Interviewer: The target is a DUF6876 domain-containing protein from Pseudomonadota: MDSSQLKHNMAQFTGTENYYRHVLSRMKYTDGVQFFAENAGGGAYWFLDIVGTELIEIQQSQPFISIKLRAQDNKADISATDGNDSPLYKRHIEFTDCPDGVWEFYLIDGIMLLTREY

The starting nanobody, numbered sequentially along its chain, is: QVQLQESGGGLVQAGGSLRLSCAASGTSLLLSENGWYRQAPGKQREWVAGIRPLAPPTYADFVKGRFTISRDNAKNTVFLQMNSLKPEDTAVYYCNRKHLVLKGAGSPWGKGTQVTVSS

This is the structural model for those sequences.
């Protein structure tokens, strides 16, 4: 699924019917995040793994985290801020098949969601 | 299961103040919209004030800056500071917590707390 098509389909998620349990952590995620994980390139569960193992640990002191995945030219940068745009986390991904674009998420009290689901 | 517990009501003279509390277990304040409502005898329940994450509080016109809604995320508690109380503010006050993200989740009512303002 290319970037345009992925963005179009993701715009349909404005809330969630279900929460799903991340297999490697206590994190849960929404219908929209599941769709992203299944349809971004060959799959983006590697991204959920990073959020669920590295960012979830920050939640005790930062219950609201804003996350951006900036993918371009088969590389990506992950950044996260608190609710006041203060930086919390950065990571470079040297190789990914995630479609080009800026993909935006929240991690709120252990739940990963699309920003438009909020 | 989410249960809401209102407290802080009582009898106060006109012009006085009260602070109501709404404590809940289960749903986080960060994933919910919270509101205060009131119901006087023989009247319909009416909205008073609301608060949601990342947005300013909202108020019904009849409170005109007399009431302030606030939250304490650590205690999972929402408050209503009521100043300059009038006899017409006499009612049972209820809080309600609505899920912002999970569709179809219930929005239970608490038992309410009685506020009586004497002239």
């Amino acid at each position: 699924m290319d970037s345009s098509q992925l963005k179009h389909n993701m715009a349909q998620f404005t809330g969630t019917e279900n929460y799903y349990r991340h297999v490697l952590s206590r994190m849960k995620y929404t219908d929209g995040v599941q769709f992203f994980a299944e349809n971004a390139g060959g799959g983006a569960y590697w991204f959920l793994d990073i959020v669920g193992t590295e960012l979830i640990e920050i939640q005790q002191s930062q219950p609201f985290i804003s996350i951006k995945l900036r993918a371009q030219d088969n590389k990506a940068d992950i950044s996260a801020t608190d609710g006041n745009d203060s930086p919390l986390y950065k990571r470079h991904i040297e190789f990914t098949d995630c479609p080009d674009g800026v993909w935006e998420f929240y991690l709120i009290d252990g739940i990963m969601l699309l920003t438009r689901e909020y | 299961q989410v249960q809401l517990q209102e407290s802080g009501g009582g009898l106060v003279q006109a012009g006085g103040s009260l602070r109501l509390s709404c404590a809940a277990s289960g749903t986080s304040l960060l994933l919910s919209e919270n509101g205060w409502y009131r119901q006087a005898p023989g009247k319909q329940r009416e909205w008073v004030a609301g608060i949601r994450p990342l947005a300013p509080p909202t108020y019904a016109d009849f409170v005109k800056g007399r009431f302030t809604i606030s939250r304490d995320n650590a205690k999972n508690t929402v408050f209503l500071q009521m100043n300059s109380l009038k006899p017409e503010d006499t009612a049972v006050y209820y809080c309600n917590r609505k899920h912002l993200v999970l569709k179809g989740a219930g929005s239970p009512w608490g038992k309410g707390t009685q506020v009586t303002v004497s002239s």

Designer: All structures and effects on binding discussed here are computed predictions, not laboratory measurements.

Interviewer: Which way does affinity move with L to D at position 54, in the binder's CDR2?

Designer: It is predicted to stay about where it is. L54 only grazes the target's F64 and Y118, while D54 rests against Y118. The leucine seems to contribute little at this stage, so a charged replacement is tolerated. The starting design remains the parent, our best so far.

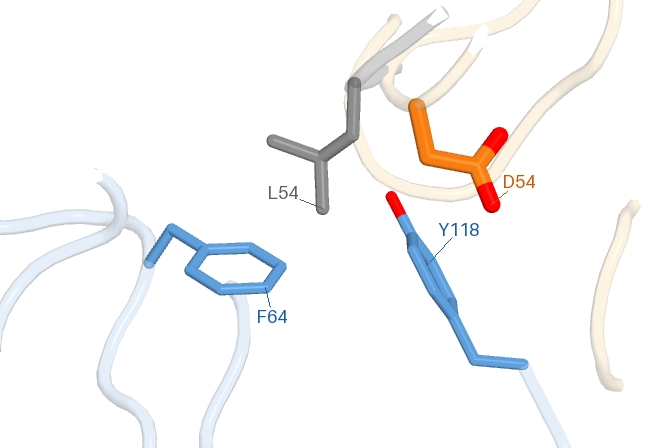
L to D at position 54 near target F64 and Y118, with the old side chain gray, the new one orange and target residues blue. In every panel, a dashed line is a polar contact in that particular model; some don't hold up in repeat predictions, and the text doesn't count them.

Interviewer: Does P to F at position 53, also in CDR2, make a weaker binder?

Designer: Yes, weaker in the prediction. P53 lies against target Y118, but with F53 the complex has no reliable placement. Exchanging a rigid proline for a bulky ring may disturb the loop, though there are no dependable new contacts to confirm that. The parent stays.

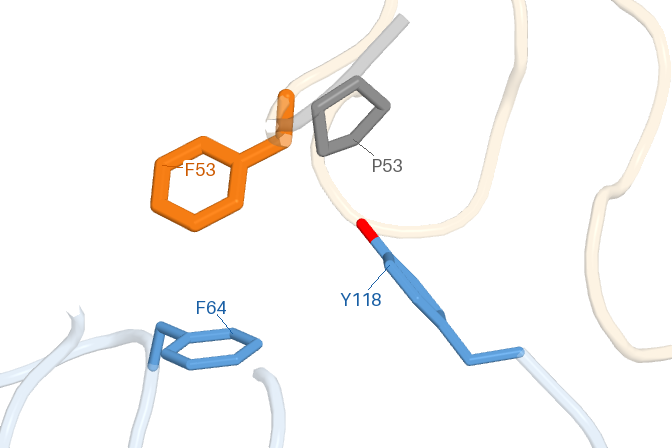
P to F at position 53, with target F64 and Y118.

Interviewer: Take N to T at position 34, in CDR1, together with P to Y at position 53. Positive, negative or null?

Designer: Positive, by the prediction, and the pair becomes the parent. Position 53 trades target Y118 for F64, plausibly a good aromatic partner for tyrosine. Binder L30 also reaches F64, while binder L31 loses target I111. Neither N34 nor T34 holds a lasting contact, but an indirect effect is possible, so neither mutation can take sole credit.

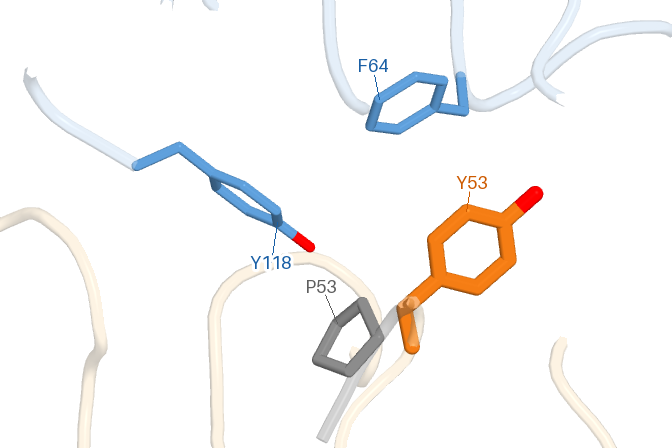
P to Y at position 53, with target F64 and Y118.

Interviewer: For G to P at position 106, in CDR3, what is the direction of any change?

Designer: Upward: modelled binding improves, and P106 is carried forward. The contacts don't explain it. Neither residue touches the target consistently, and binder L30 even loses target F64. Proline restricts a backbone that glycine leaves flexible, so it may help hold CDR3 in a useful shape.

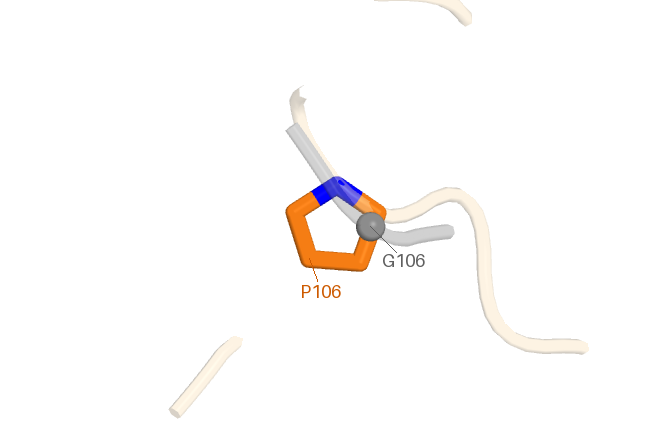
G to P at position 106, with no target residue close enough to draw.

Interviewer: With L to P at position 102, also in CDR3, does the variant bind less well than the parent?

Designer: Yes, it is predicted to bind far less well. L102 sits against target Y19, and with P102 no trustworthy arrangement emerges. Proline removes the leucine's hydrophobic reach and may also distort the backbone between binder V101 and K103, which both hydrogen-bond to the backbone of target T16. L102 stays.

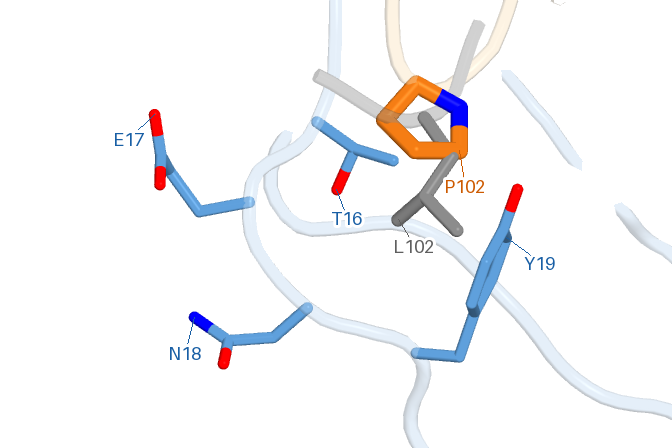
L to P at position 102, with target T16, E17, N18 and Y19.

Interviewer: What is the expected effect of L to I at position 54 combined with L to P at position 102?

Designer: It is expected to diminish binding greatly. In the parent, L54 touches target F64 and L102 touches target Y19; the variant has no dependable binding position. P102 does similar damage alone, so this step says little about isoleucine. Neither mutation is kept.

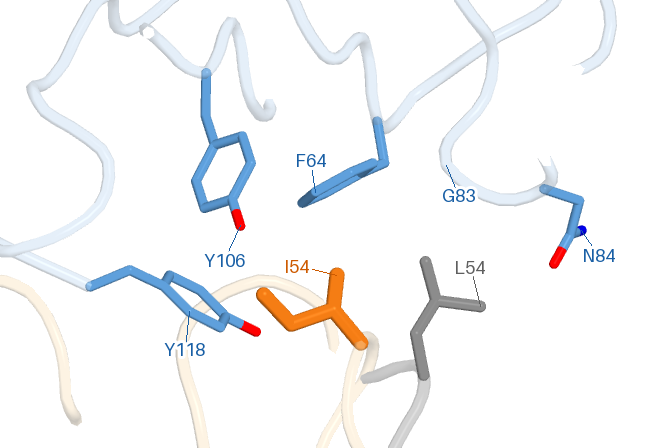
L to I at position 54, with target F64, G83, N84, Y106 and Y118.

Interviewer: Which way does affinity go with L to F at position 100, in CDR3?

Designer: Sharply downward in the prediction. L100 nestles against target Y118, whereas F100 keeps no stable contact with the target. Both are hydrophobic, so the likely issue is shape: a flat, rigid ring may not fit where the branched leucine does. The parent is unchanged.

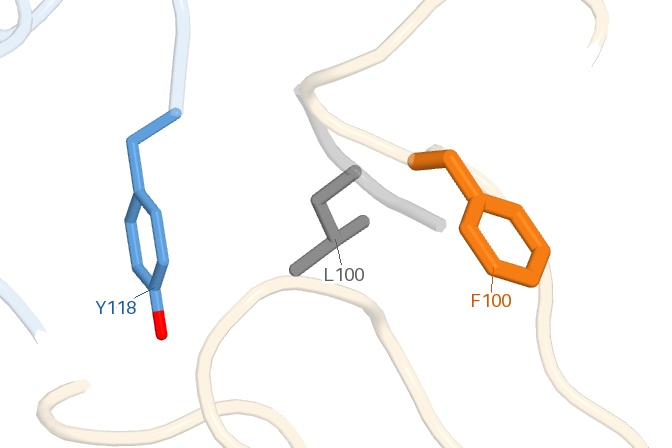
L to F at position 100, with target Y118.

Interviewer: Does K to D at position 103, in CDR3, weaken binding?

Designer: Yes, the modelled binding is much weaker. K103 lies along target G15, T16 and E17, and its backbone hydrogen-bonds to that of T16. With D103, the binder's placement becomes uncertain. Aspartate is probably too short to cover that stretch, and it brings negative charge near the acidic E17. K103 is retained.

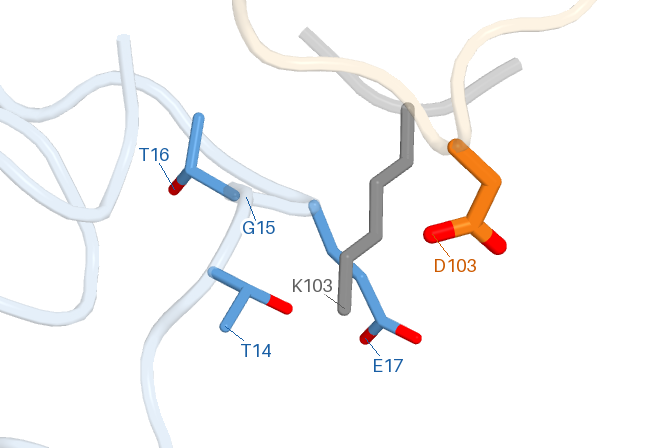
K to D at position 103, with target T14, G15, T16 and E17.

Interviewer: How would you rate V to N at position 101, in the same loop?

Designer: Strongly negative, as computed, so it is dropped. V101 makes a backbone hydrogen bond with target T16 while its side chain fits against target L113 and Y118. The N101 variant finds no convincing fit. Asparagine could in principle make the same backbone bond, so I suspect the cost lies in putting a polar amide on a hydrophobic patch.

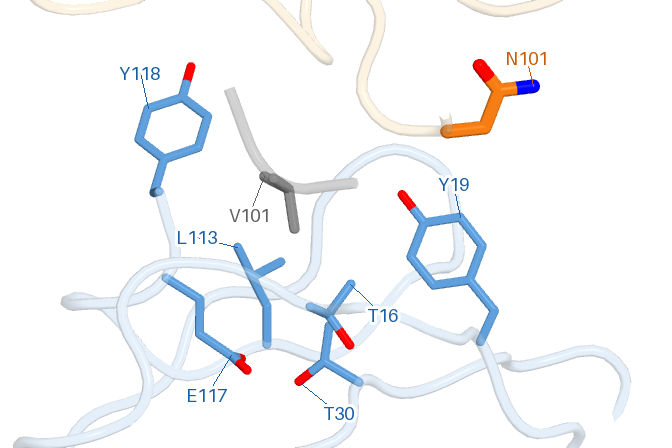
V to N at position 101, laid onto the parent's pose, with target T16, Y19, T30, L113, E117 and Y118.

Interviewer: In which direction does binding change with Y to F at position 53 plus P to E at position 106?

Designer: Downward: predicted binding deteriorates, and the parent stands. F53 meets target F64 just as Y53 does, position 106 still has no regular contact, and binder L31 gains target Y118. Those contacts don't account for the decline. Losing the proline's stiffness is a plausible cause, but this step cannot separate that from losing the tyrosine's hydroxyl.

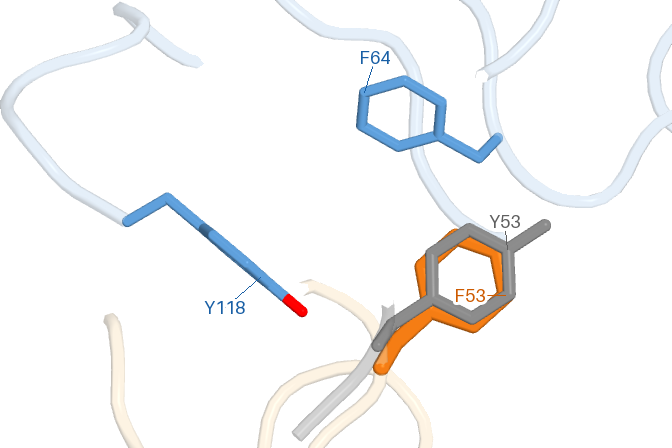
Y to F at position 53, with target F64 and Y118.

Interviewer: Does the variant with S to N at position 28, in CDR1, bind less well than the parent?

Designer: No, it is predicted to bind better, and it becomes the new parent. S28 both touches and hydrogen-bonds to target D109; N28 keeps the contact without the bond. The larger amide may fit that polar spot better, but the contacts offer no clear reason for the gain.

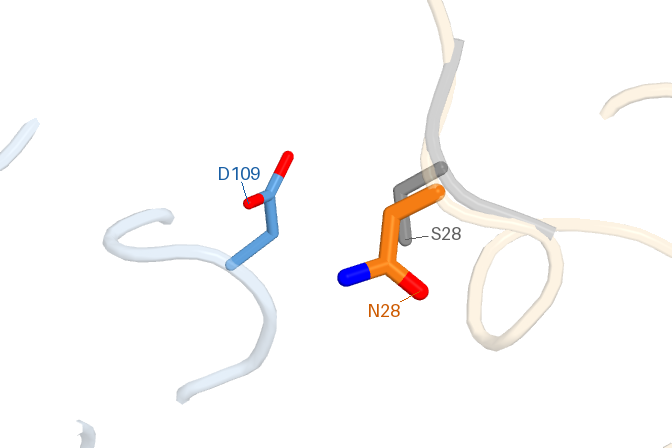
S to N at position 28, with target D109.

Interviewer: What do you expect from L to F at position 100 with L to D at position 102?

Designer: A large loss of predicted binding, so neither is adopted. The parent's leucines lean on target Y118 and Y19 respectively, and the variant cannot be placed with any certainty. Aspartate seems a poor substitute against an aromatic ring, but F100 is already damaging alone, so the share due to D102 is unknown.

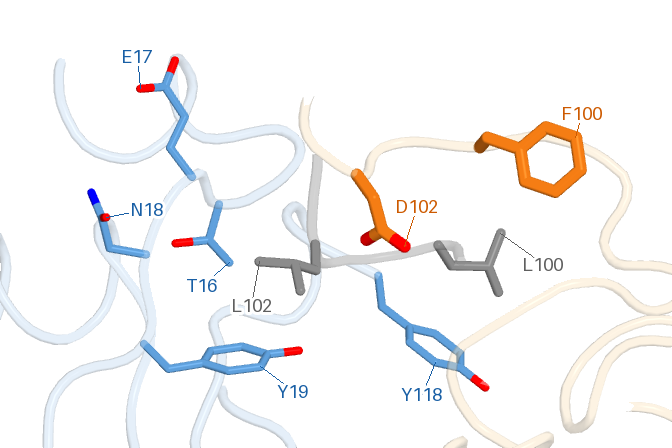
L to F at position 100 and L to D at position 102, laid onto the parent's pose, with target T16, E17, N18, Y19 and Y118.

Interviewer: Where does affinity move with Y to M at position 53?

Designer: Essentially nowhere, in the prediction. M53 keeps the tyrosine's contact with target F64 and adds target Y118, while binder L54 picks up target Y106. A flexible hydrophobic chain apparently serves about as well, which suggests that neither ring nor hydroxyl is essential. The extra contacts bring no clear gain, and Y53 stays.

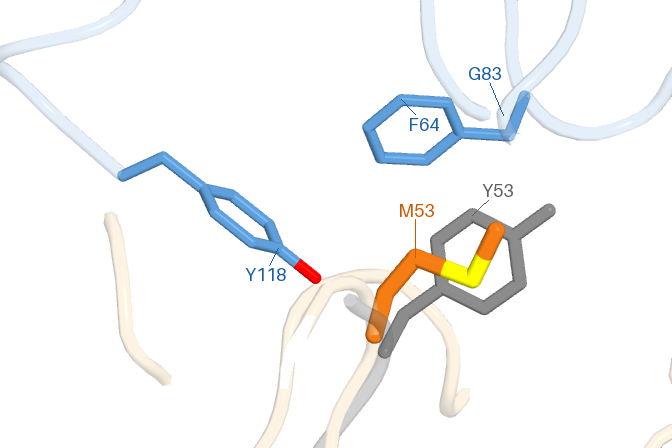
Y to M at position 53, with target F64, G83 and Y118.

Interviewer: Does L to M at position 54, along with L to F at position 100, make the binder weaker?

Designer: Yes, far weaker as modelled. M54 preserves the leucine's contacts with target F64 and G83, but F100 again loses the hold L100 has on target Y118. Binder R52 now touches Y118 and hydrogen-bonds to its backbone, without rescuing the design. F100 is the likely cause, given its effect alone. The parent remains.

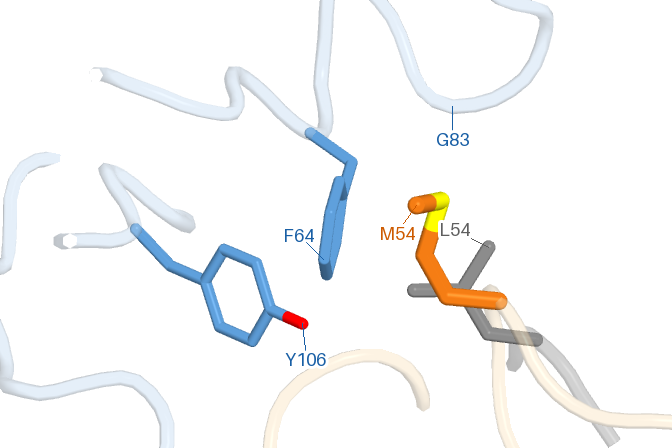
L to M at position 54, with target F64, G83 and Y106.

Interviewer: Is R to N at position 52, in CDR2, positive, negative or null?

Designer: Negative, according to the prediction, so R52 is kept. The arginine only brushes target Y118, and the shorter asparagine has no persistent contact, although binder L54 gains target Y106 and Y118. So faint a contact hardly explains the loss. Arginine's length or charge may help in a less direct way.

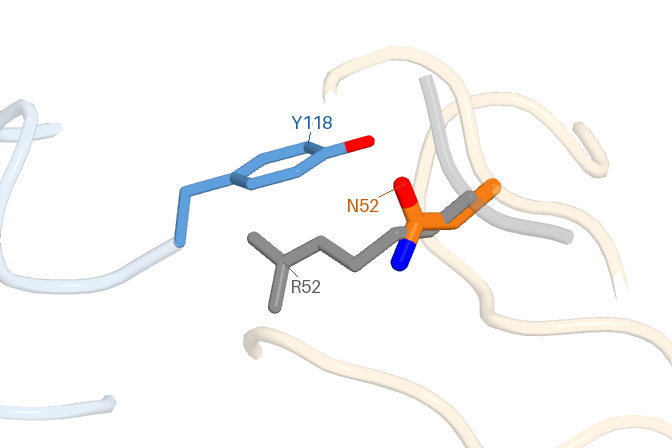
R to N at position 52, with target Y118.

Interviewer: Which way does binding shift with Y to Q at position 53 and L to N at position 100?

Designer: Steeply downward in the computed result. Y53 and L100 cover target F64 and Y118 respectively, and the variant settles into no credible pose. Both mutations offer polar amides to aromatic surfaces, which probably suits them poorly, but I cannot divide the blame. Both are discarded.

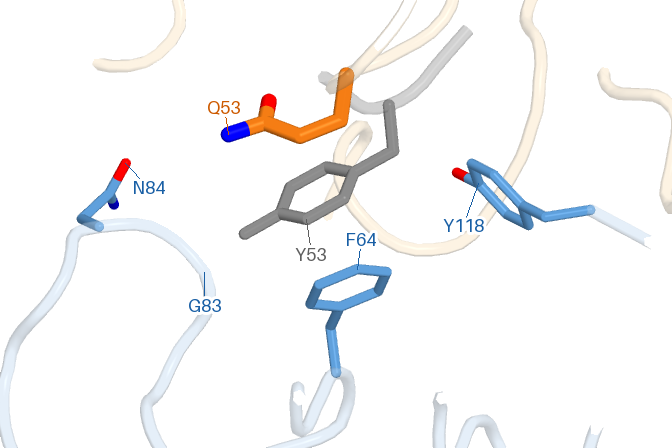
Y to Q at position 53, with target F64, G83, N84 and Y118.

Interviewer: With K to T at position 103, does the variant bind less well than the parent?

Designer: Yes, far less well by the prediction, and the parent is kept. T103 retains the backbone bond with target T16 and adds another hydrogen bond to that residue's backbone, while binder L54 gains target Y118. Yet threonine nestles only against target G15, losing lysine's fit along T16 and E17. Together with the aspartate result, this suggests that length, positive charge near E17, or both matter more than an added hydrogen bond.

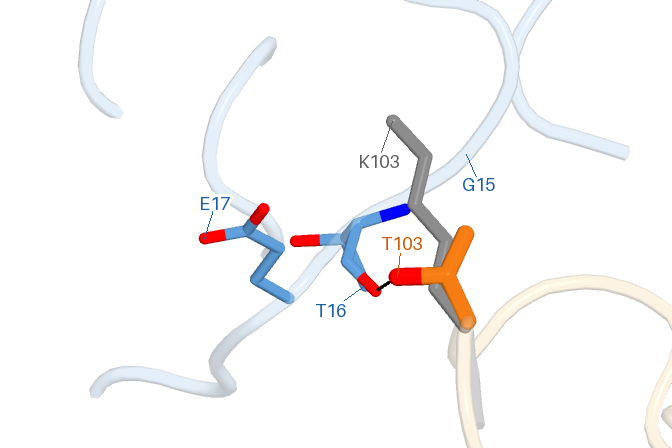
K to T at position 103, with target G15, T16 and E17.

Interviewer: Which design is best overall?

Designer: The one carrying S to N at position 28, N to T at position 34, P to Y at position 53 and G to P at position 106. It is predicted to bind far better than the start, with a confidently modelled interface. Its sequence is: QVQLQESGGGLVQAGGSLRLSCAASGTNLLLSETGWYRQAPGKQREWVAGIRYLAPPTYADFVKGRFTISRDNAKNTVFLQMNSLKPEDTAVYYCNRKHLVLKGAPSPWGKGTQVTVSS

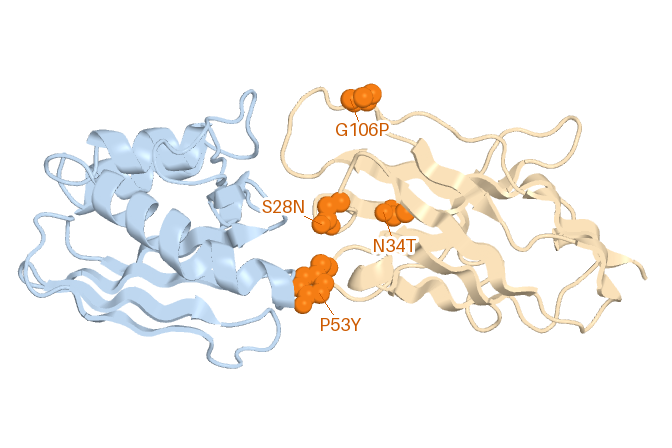
The whole final complex, with the target pale blue, the binder pale orange and the side chains that differ from the start as orange spheres.

Interviewer: So what does this target want from a binder?

Designer: Above all, the predictions favor an intact CDR3 from position 100 to 103. That means leucine at 100 against target Y118, compact hydrophobic valine at 101 against target L113, E117 and Y118, leucine at 102 on target Y19, and long, positive lysine at 103 along target G15 to E17. The backbones of 101 and 103 both bond to target T16.

Around that core, they favor tyrosine or methionine at 53 on target F64, arginine at 52, and asparagine at 28 beside target D109. Binder L30 and L31 cover target I108, with L30 also touching P63 and bonding to Y118, though neither leucine is varied. Position 54 looks more forgiving. Proline at 106 appears to help indirectly, while the separate value of T34 is unknown.

They argue against phenylalanine at 100, asparagine at 101, proline at 102 and short side chains at 103, and against assuming that an extra contact or hydrogen bond makes a better design.